# A minibinder against an Enterobacterales DUF5405 protein

The starting design was an 88-residue helical minibinder, modelled against a largely helical face of a DUF5405 domain-containing protein from Enterobacterales. All structures and binding effects here are a prediction model's plausible guesses, and none was measured.

Target sequence: MRKIINSHLAITVQEKTKNRPRRLVLETSHTHAGITSWGVLAIYDRKVMLLRDLVSECVGRFVDGNPQFNESDYLLLVEQLAGLYLEALRELNWTGA

Starting design: SKEKRENRLLALFIEHLAIAVAARFIDDPEEKKRVFEESKKKAIKAFKNMSPELKKRQKRVVEKLIERIPDDPMDKELVAFFKAVINA

Residues belong to the binder unless marked as the target's. Helix 1 supplied most of the interface, laying I14, A18, I19 and A22 along a hydrophobic strip that included target L51, V55, V59, Y74 and V78. From helix 2, E31 and E38 formed salt bridges with target R46 and R52. Helix 3 rested on target E71 and L75, with Q58 hydrogen-bonded to target Y74. Each candidate was made from the incumbent, the best design up to that point.

## A11R, L17P and E31K

Computed binding went down with A11R, L17P and E31K, and no reliable pose emerged. Each change was a plausible culprit: arginine added bulk beside target V63, proline could disrupt helix 1, and lysine reversed the charge paired with target R46.

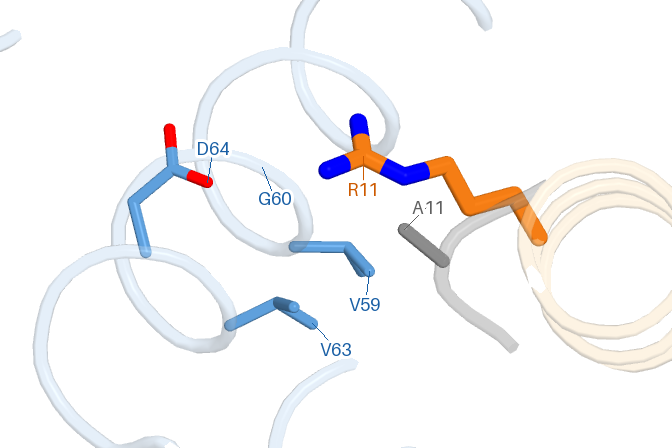
A11R near target V59, G60, V63 and D64, with the old side chain gray, the new one orange and target residues blue. These views use one predicted model apiece and draw its polar contacts as dashes; only those that persist from model to model count as bonds in the text.

## N7D, V35A and L65N

N7D, V35A and L65N left computed binding about level, so the starting design stayed. N7 had touched target V63 and L65 target L75, while V35 grazed target V48. The candidate's placement was uncertain, leaving the tie unexplained.

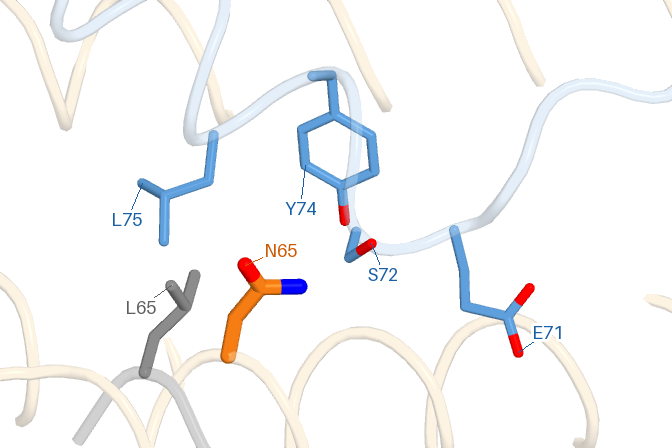
L65N beside target E71, Y74 and L75.

## I19D and V61I

With I19D and V61I, computed binding fell. No dependable pose was found, but aspartate probably suited target V55 poorly as a replacement for isoleucine, despite target R52 nearby. V61I enlarged a side chain already against target E71 and Y74.

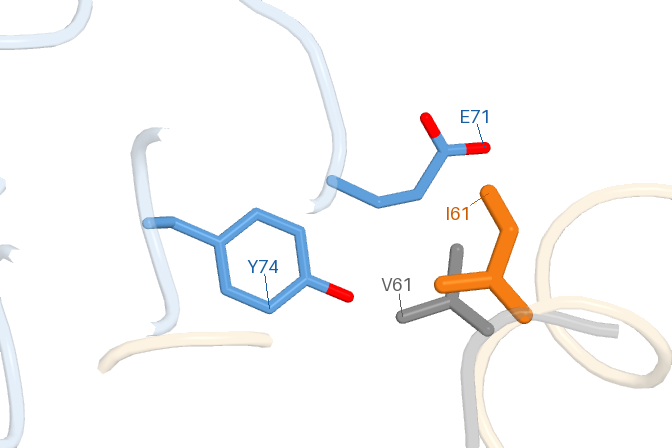
V61I overlaid on the incumbent's pose, near target E71 and Y74.

## N7R, A18T and F25D

Computed binding rose sharply with N7R, A18T and F25D, and this candidate became the incumbent. R7 kept the contact with target V63 and also reached target P67. T18 met target V55, L81 and A82, where alanine had met target V55 and V78. D25 stayed against target L86 and added a salt bridge to target K47.

Elsewhere, I19 gained target L51 and V21 gained target A82, while E15 lost its hydrogen bond to target S56. Fuller packing and the new charge pair may both have helped.

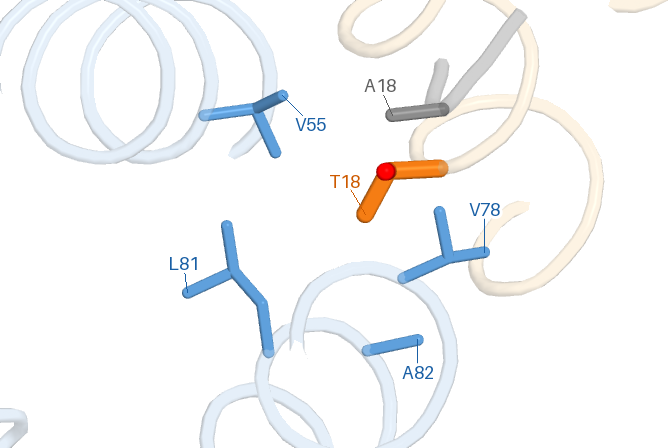
A18T among target V55, V78, L81 and A82.

## T18R and R60Y

T18R and R60Y sent computed binding far down, with no trustworthy pose. Arginine was probably too long and too charged for threonine's place among target V55, L81 and A82. Tyrosine also could not replace R60's salt bridge to target E71.

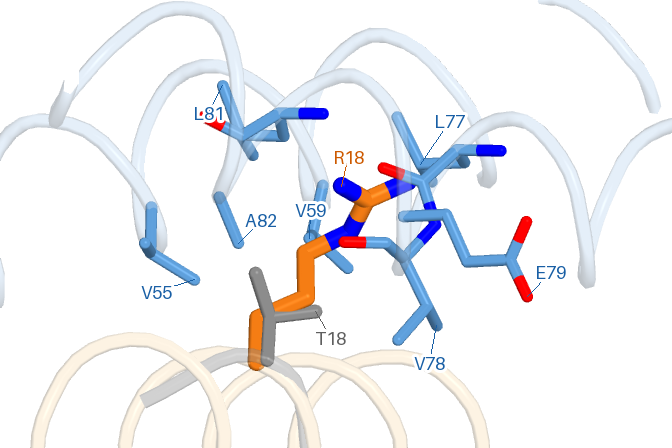
T18R overlaid on the incumbent's pose, among target V55, V78, L81 and A82.

## F13I, I19M and R68H

The candidate carrying F13I, I19M and R68H had lower computed binding. Like phenylalanine, I13 only brushed target Y74. M19 kept target L51 and R52 but lost target V55, suggesting that branched isoleucine fitted better. The shorter, mostly neutral H68 gave up the salt bridge to target E79.

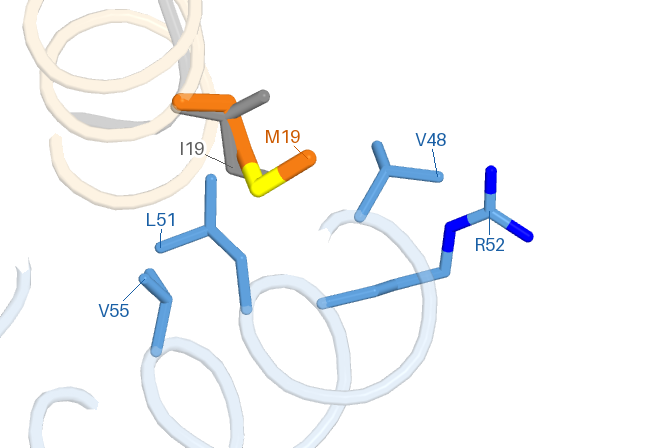
I19M beside target V48, L51, R52 and V55.

## A11K and I14T

Computed binding dropped steeply after A11K and I14T. K11 lay against target V59 and G60, whereas alanine had touched target V63. T14 still reached target V59 and Y74, but a smaller, more polar side chain presumably covered them less well.

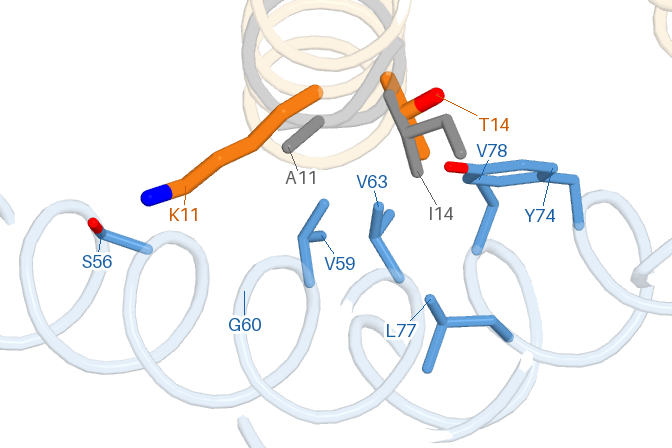
I14T and A11K with target V59, G60, V63 and Y74.

## T18A and D25F

T18A and D25F restored two starting residues, and computed binding went down. A18 touched target V78 in place of target V55, L81 and A82. F25 kept target L86 but lost the bridge to target K47. Since R7 remained, T18 and D25 evidently contributed as a pair, though their separate shares were unresolved.

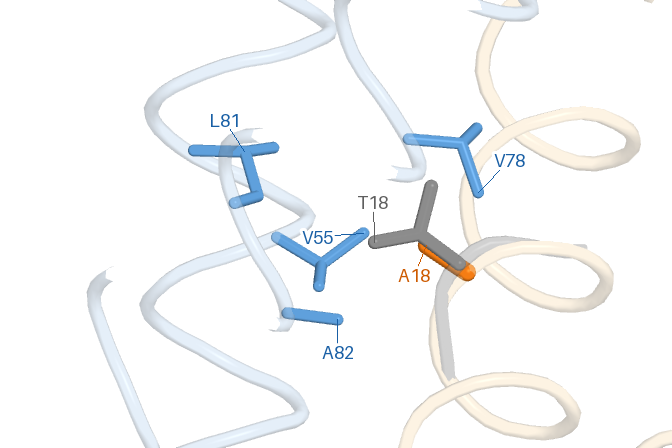
T18A among target V55, V78, L81 and A82.

## E15D, R57L and Q58I

Together, E15D, R57L and Q58I lowered computed binding and altered the pose. D15 paired with target R52 instead of lying against target V55 and S56, and L57 leaned on target E71. Nonpolar I58 could not keep the hydrogen bond to target Y74. The new salt bridge apparently did not cover these losses.

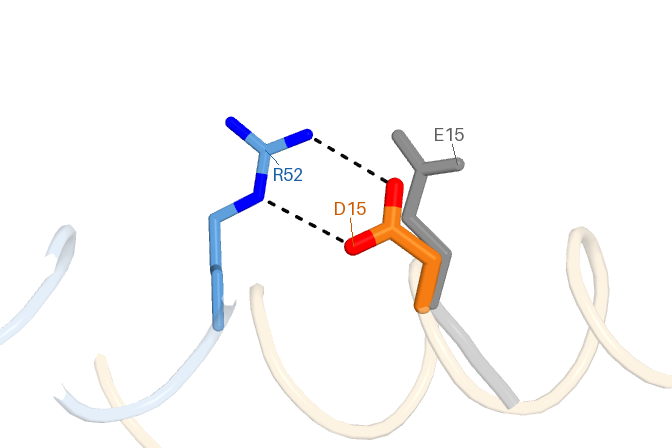
E15D near target R52, with the old binder overlaid on the new pose.

## R7N, T18Q and Q58R

A large fall in computed binding followed R7N, T18Q and Q58R, and the binder could not be placed reliably. Glutamine may have crowded T18's hydrophobic site. The other changes replaced side chains that had reached target P67 and hydrogen-bonded to target Y74.

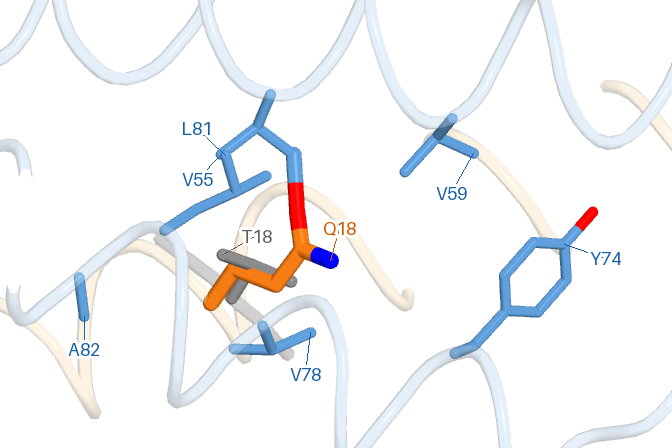
T18Q among target V55, V78, L81 and A82.

## R7P, F13Y and Q58E

Computed binding declined with R7P, F13Y and Q58E. P7 only skimmed target V63 and P67, where arginine had packed. Y13 remained marginal against target Y74, while E58 preserved the hydrogen bond to it. Lost reach at position 7 was thus one plausible cause, though I26 also left target V48.

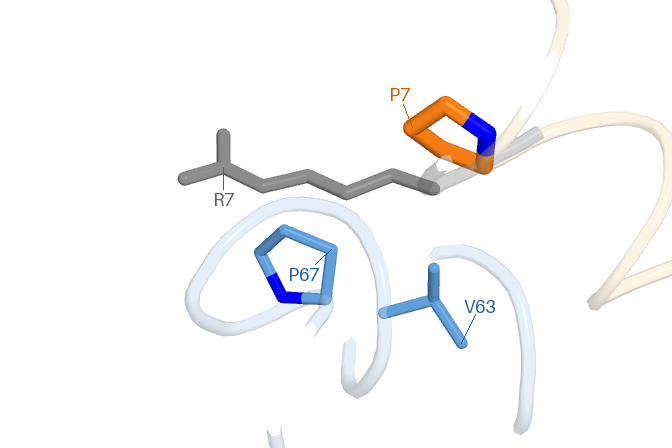
R7P beside target V63 and P67.

## D25H and I66K

D25H and I66K brought computed binding down. Histidine retained target L86 but lost the salt bridge to target K47, as phenylalanine had, again suggesting a preference for negative charge here. Position 66 made no lasting target contact before or after.

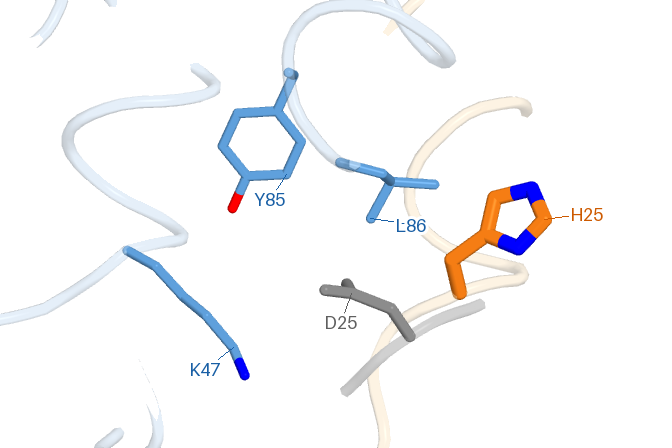
D25H near target K47, Y85 and L86.

## E15W and E31N

With E15W and E31N, computed binding plunged and the pose became uncertain. Tryptophan may have been too bulky where glutamate lay against target V55 and S56. Neutral asparagine removed the charge that paired with target R46.

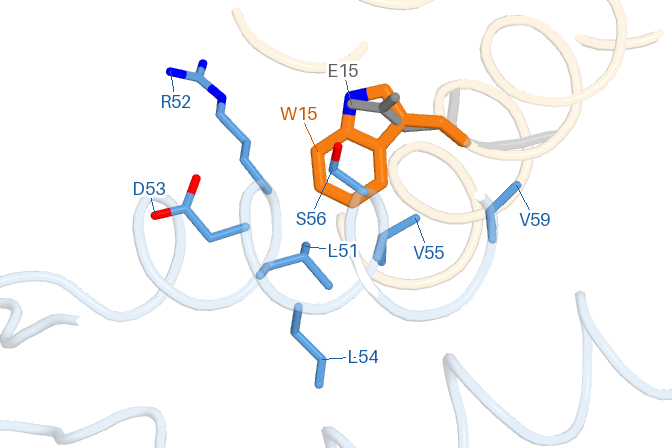
E15W overlaid on the incumbent's pose, near target R52, V55, S56 and V59.

## I14K, R60S and L65W

Computed binding fell a long way with I14K, R60S and L65W. Without a dependable pose, the reasons were conjectural. Lysine brought charge to the packing against target V59 and Y74, serine removed target E71's salt-bridge partner, and tryptophan added bulk beside target L75.

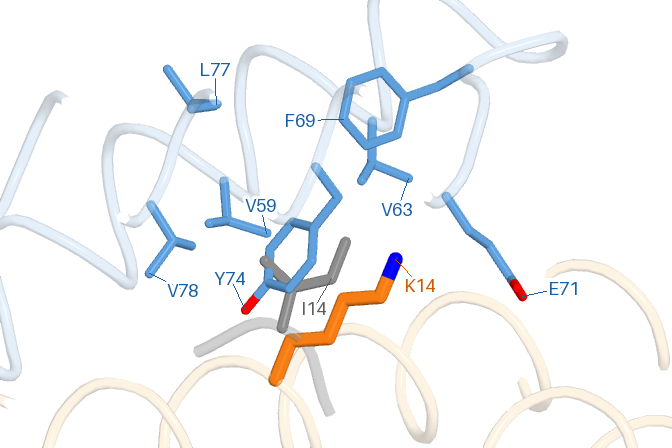
I14K among target V59, V63, F69 and Y74.

## F13W and I66L

F13W and I66L raised computed binding greatly, and both were carried forward. Phenylalanine had only brushed target Y74, whereas tryptophan, whose ring carries an NH donor, hydrogen-bonded to it. R7 also gained a hydrogen bond to the backbone of target P67, although L17 left target Y74. Position 66 still lacked a steady target contact, making W13 the likelier contributor, but an effect of L66 on the fold could not be excluded.

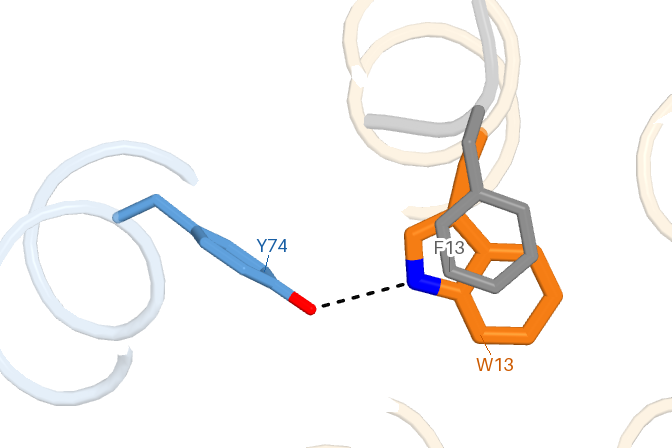
F13W beside target Y74.

## W13F, I14M and D27E

After W13F, I14M and D27E, computed binding went down sharply. F13 lost the hydrogen bond to target Y74, and R7 lost its bonds to the backbone of target V63 and P67. M14 traded target F69 for target F62, while position 27 stayed off the interface. This was consistent with a role for W13 but did not isolate it.

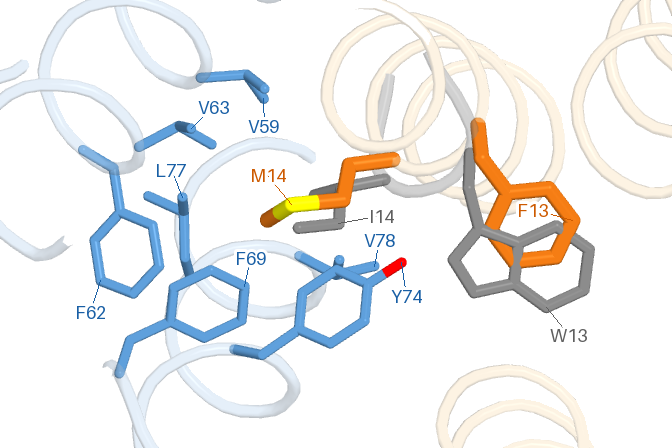
I14M and W13F with target V59, F62, F69 and Y74.

## S39Q and Q58N

Computed binding went up with S39Q and Q58N, giving a new incumbent. The shorter N58 kept the hydrogen bond to target Y74 without glutamine's packing, and W13 now packed against that ring. E15 gained target V59 and L65 gained target V78, perhaps because the smaller amide let the helices settle closer. Neither serine nor glutamine at position 39 steadily touched the target.

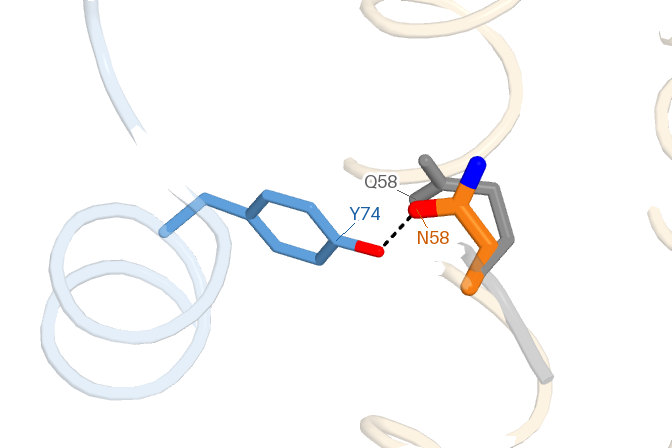
Q58N beside target Y74.

## V21P, N58H and R68M

V21P, N58H and R68M cut computed binding heavily and left no credible pose. Proline probably distorted helix 1 where valine had met target A82. Histidine replaced a hydrogen-bond partner of target Y74, and methionine could not form a salt bridge with target E79.

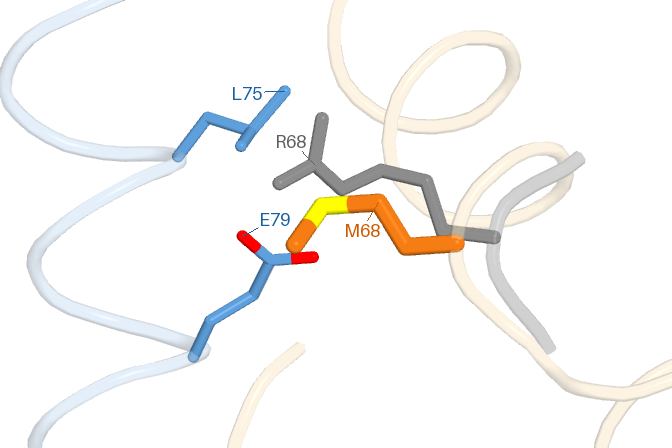
R68M overlaid on the incumbent's pose, near target L75 and E79.

## I19Y, E31D and R68G

Computed binding sank steeply with I19Y, E31D and R68G, and placement was again uncertain. Tyrosine may have overfilled the space at target L51, R52 and V55, while aspartate had less reach toward target R46. Glycine removed the side chain paired with target E79 and may have loosened helix 3.

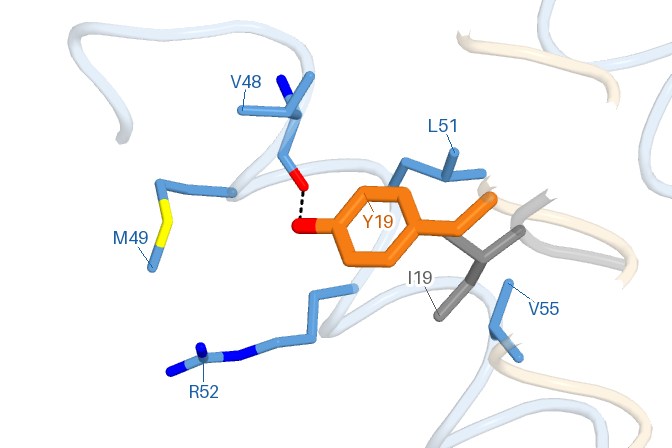
I19Y among target V48, L51, R52 and V55.

## The resulting design

The best design combined N7R, F13W, A18T, F25D, S39Q, Q58N and I66L. Its computed binding was far above the start's, and its interface was predicted with confidence.

Final sequence: SKEKRERRLLALWIEHLTIAVAARDIDDPEEKKRVFEEQKKKAIKAFKNMSPELKKRNKRVVEKLLERIPDDPMDKELVAFFKAVINA

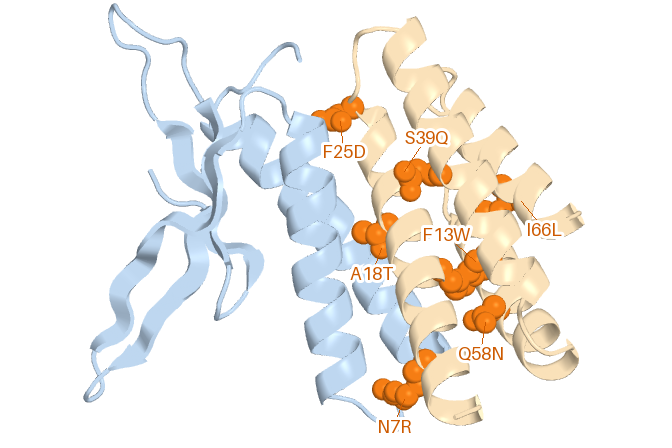
The final complex, with the target pale blue, the binder pale orange and side chains differing from the start as orange spheres.

## What this target wants from a binder

The predictions favored a helix fitted closely to the target's hydrophobic strip. They preferred isoleucine at 14 against target V59, F69 and Y74, isoleucine at 19 against target L51 and V55, and compact threonine at 18 among target V55, V78 and L81. Target Y74 was best served by hydrogen bonds from tryptophan at 13 and asparagine at 58, and the backbone of target V63 and P67 by a long arginine at 7. Around the edges, complementary charges were favored: D25 with target K47, E31 with target R46, and R68 with target E79.

The predictions disfavored candidates with charge or extra bulk at 14, 18 or 19, proline in helix 1, or those edge salt bridges removed. Because every candidate combined several changes, these preferences for single positions remain inferences.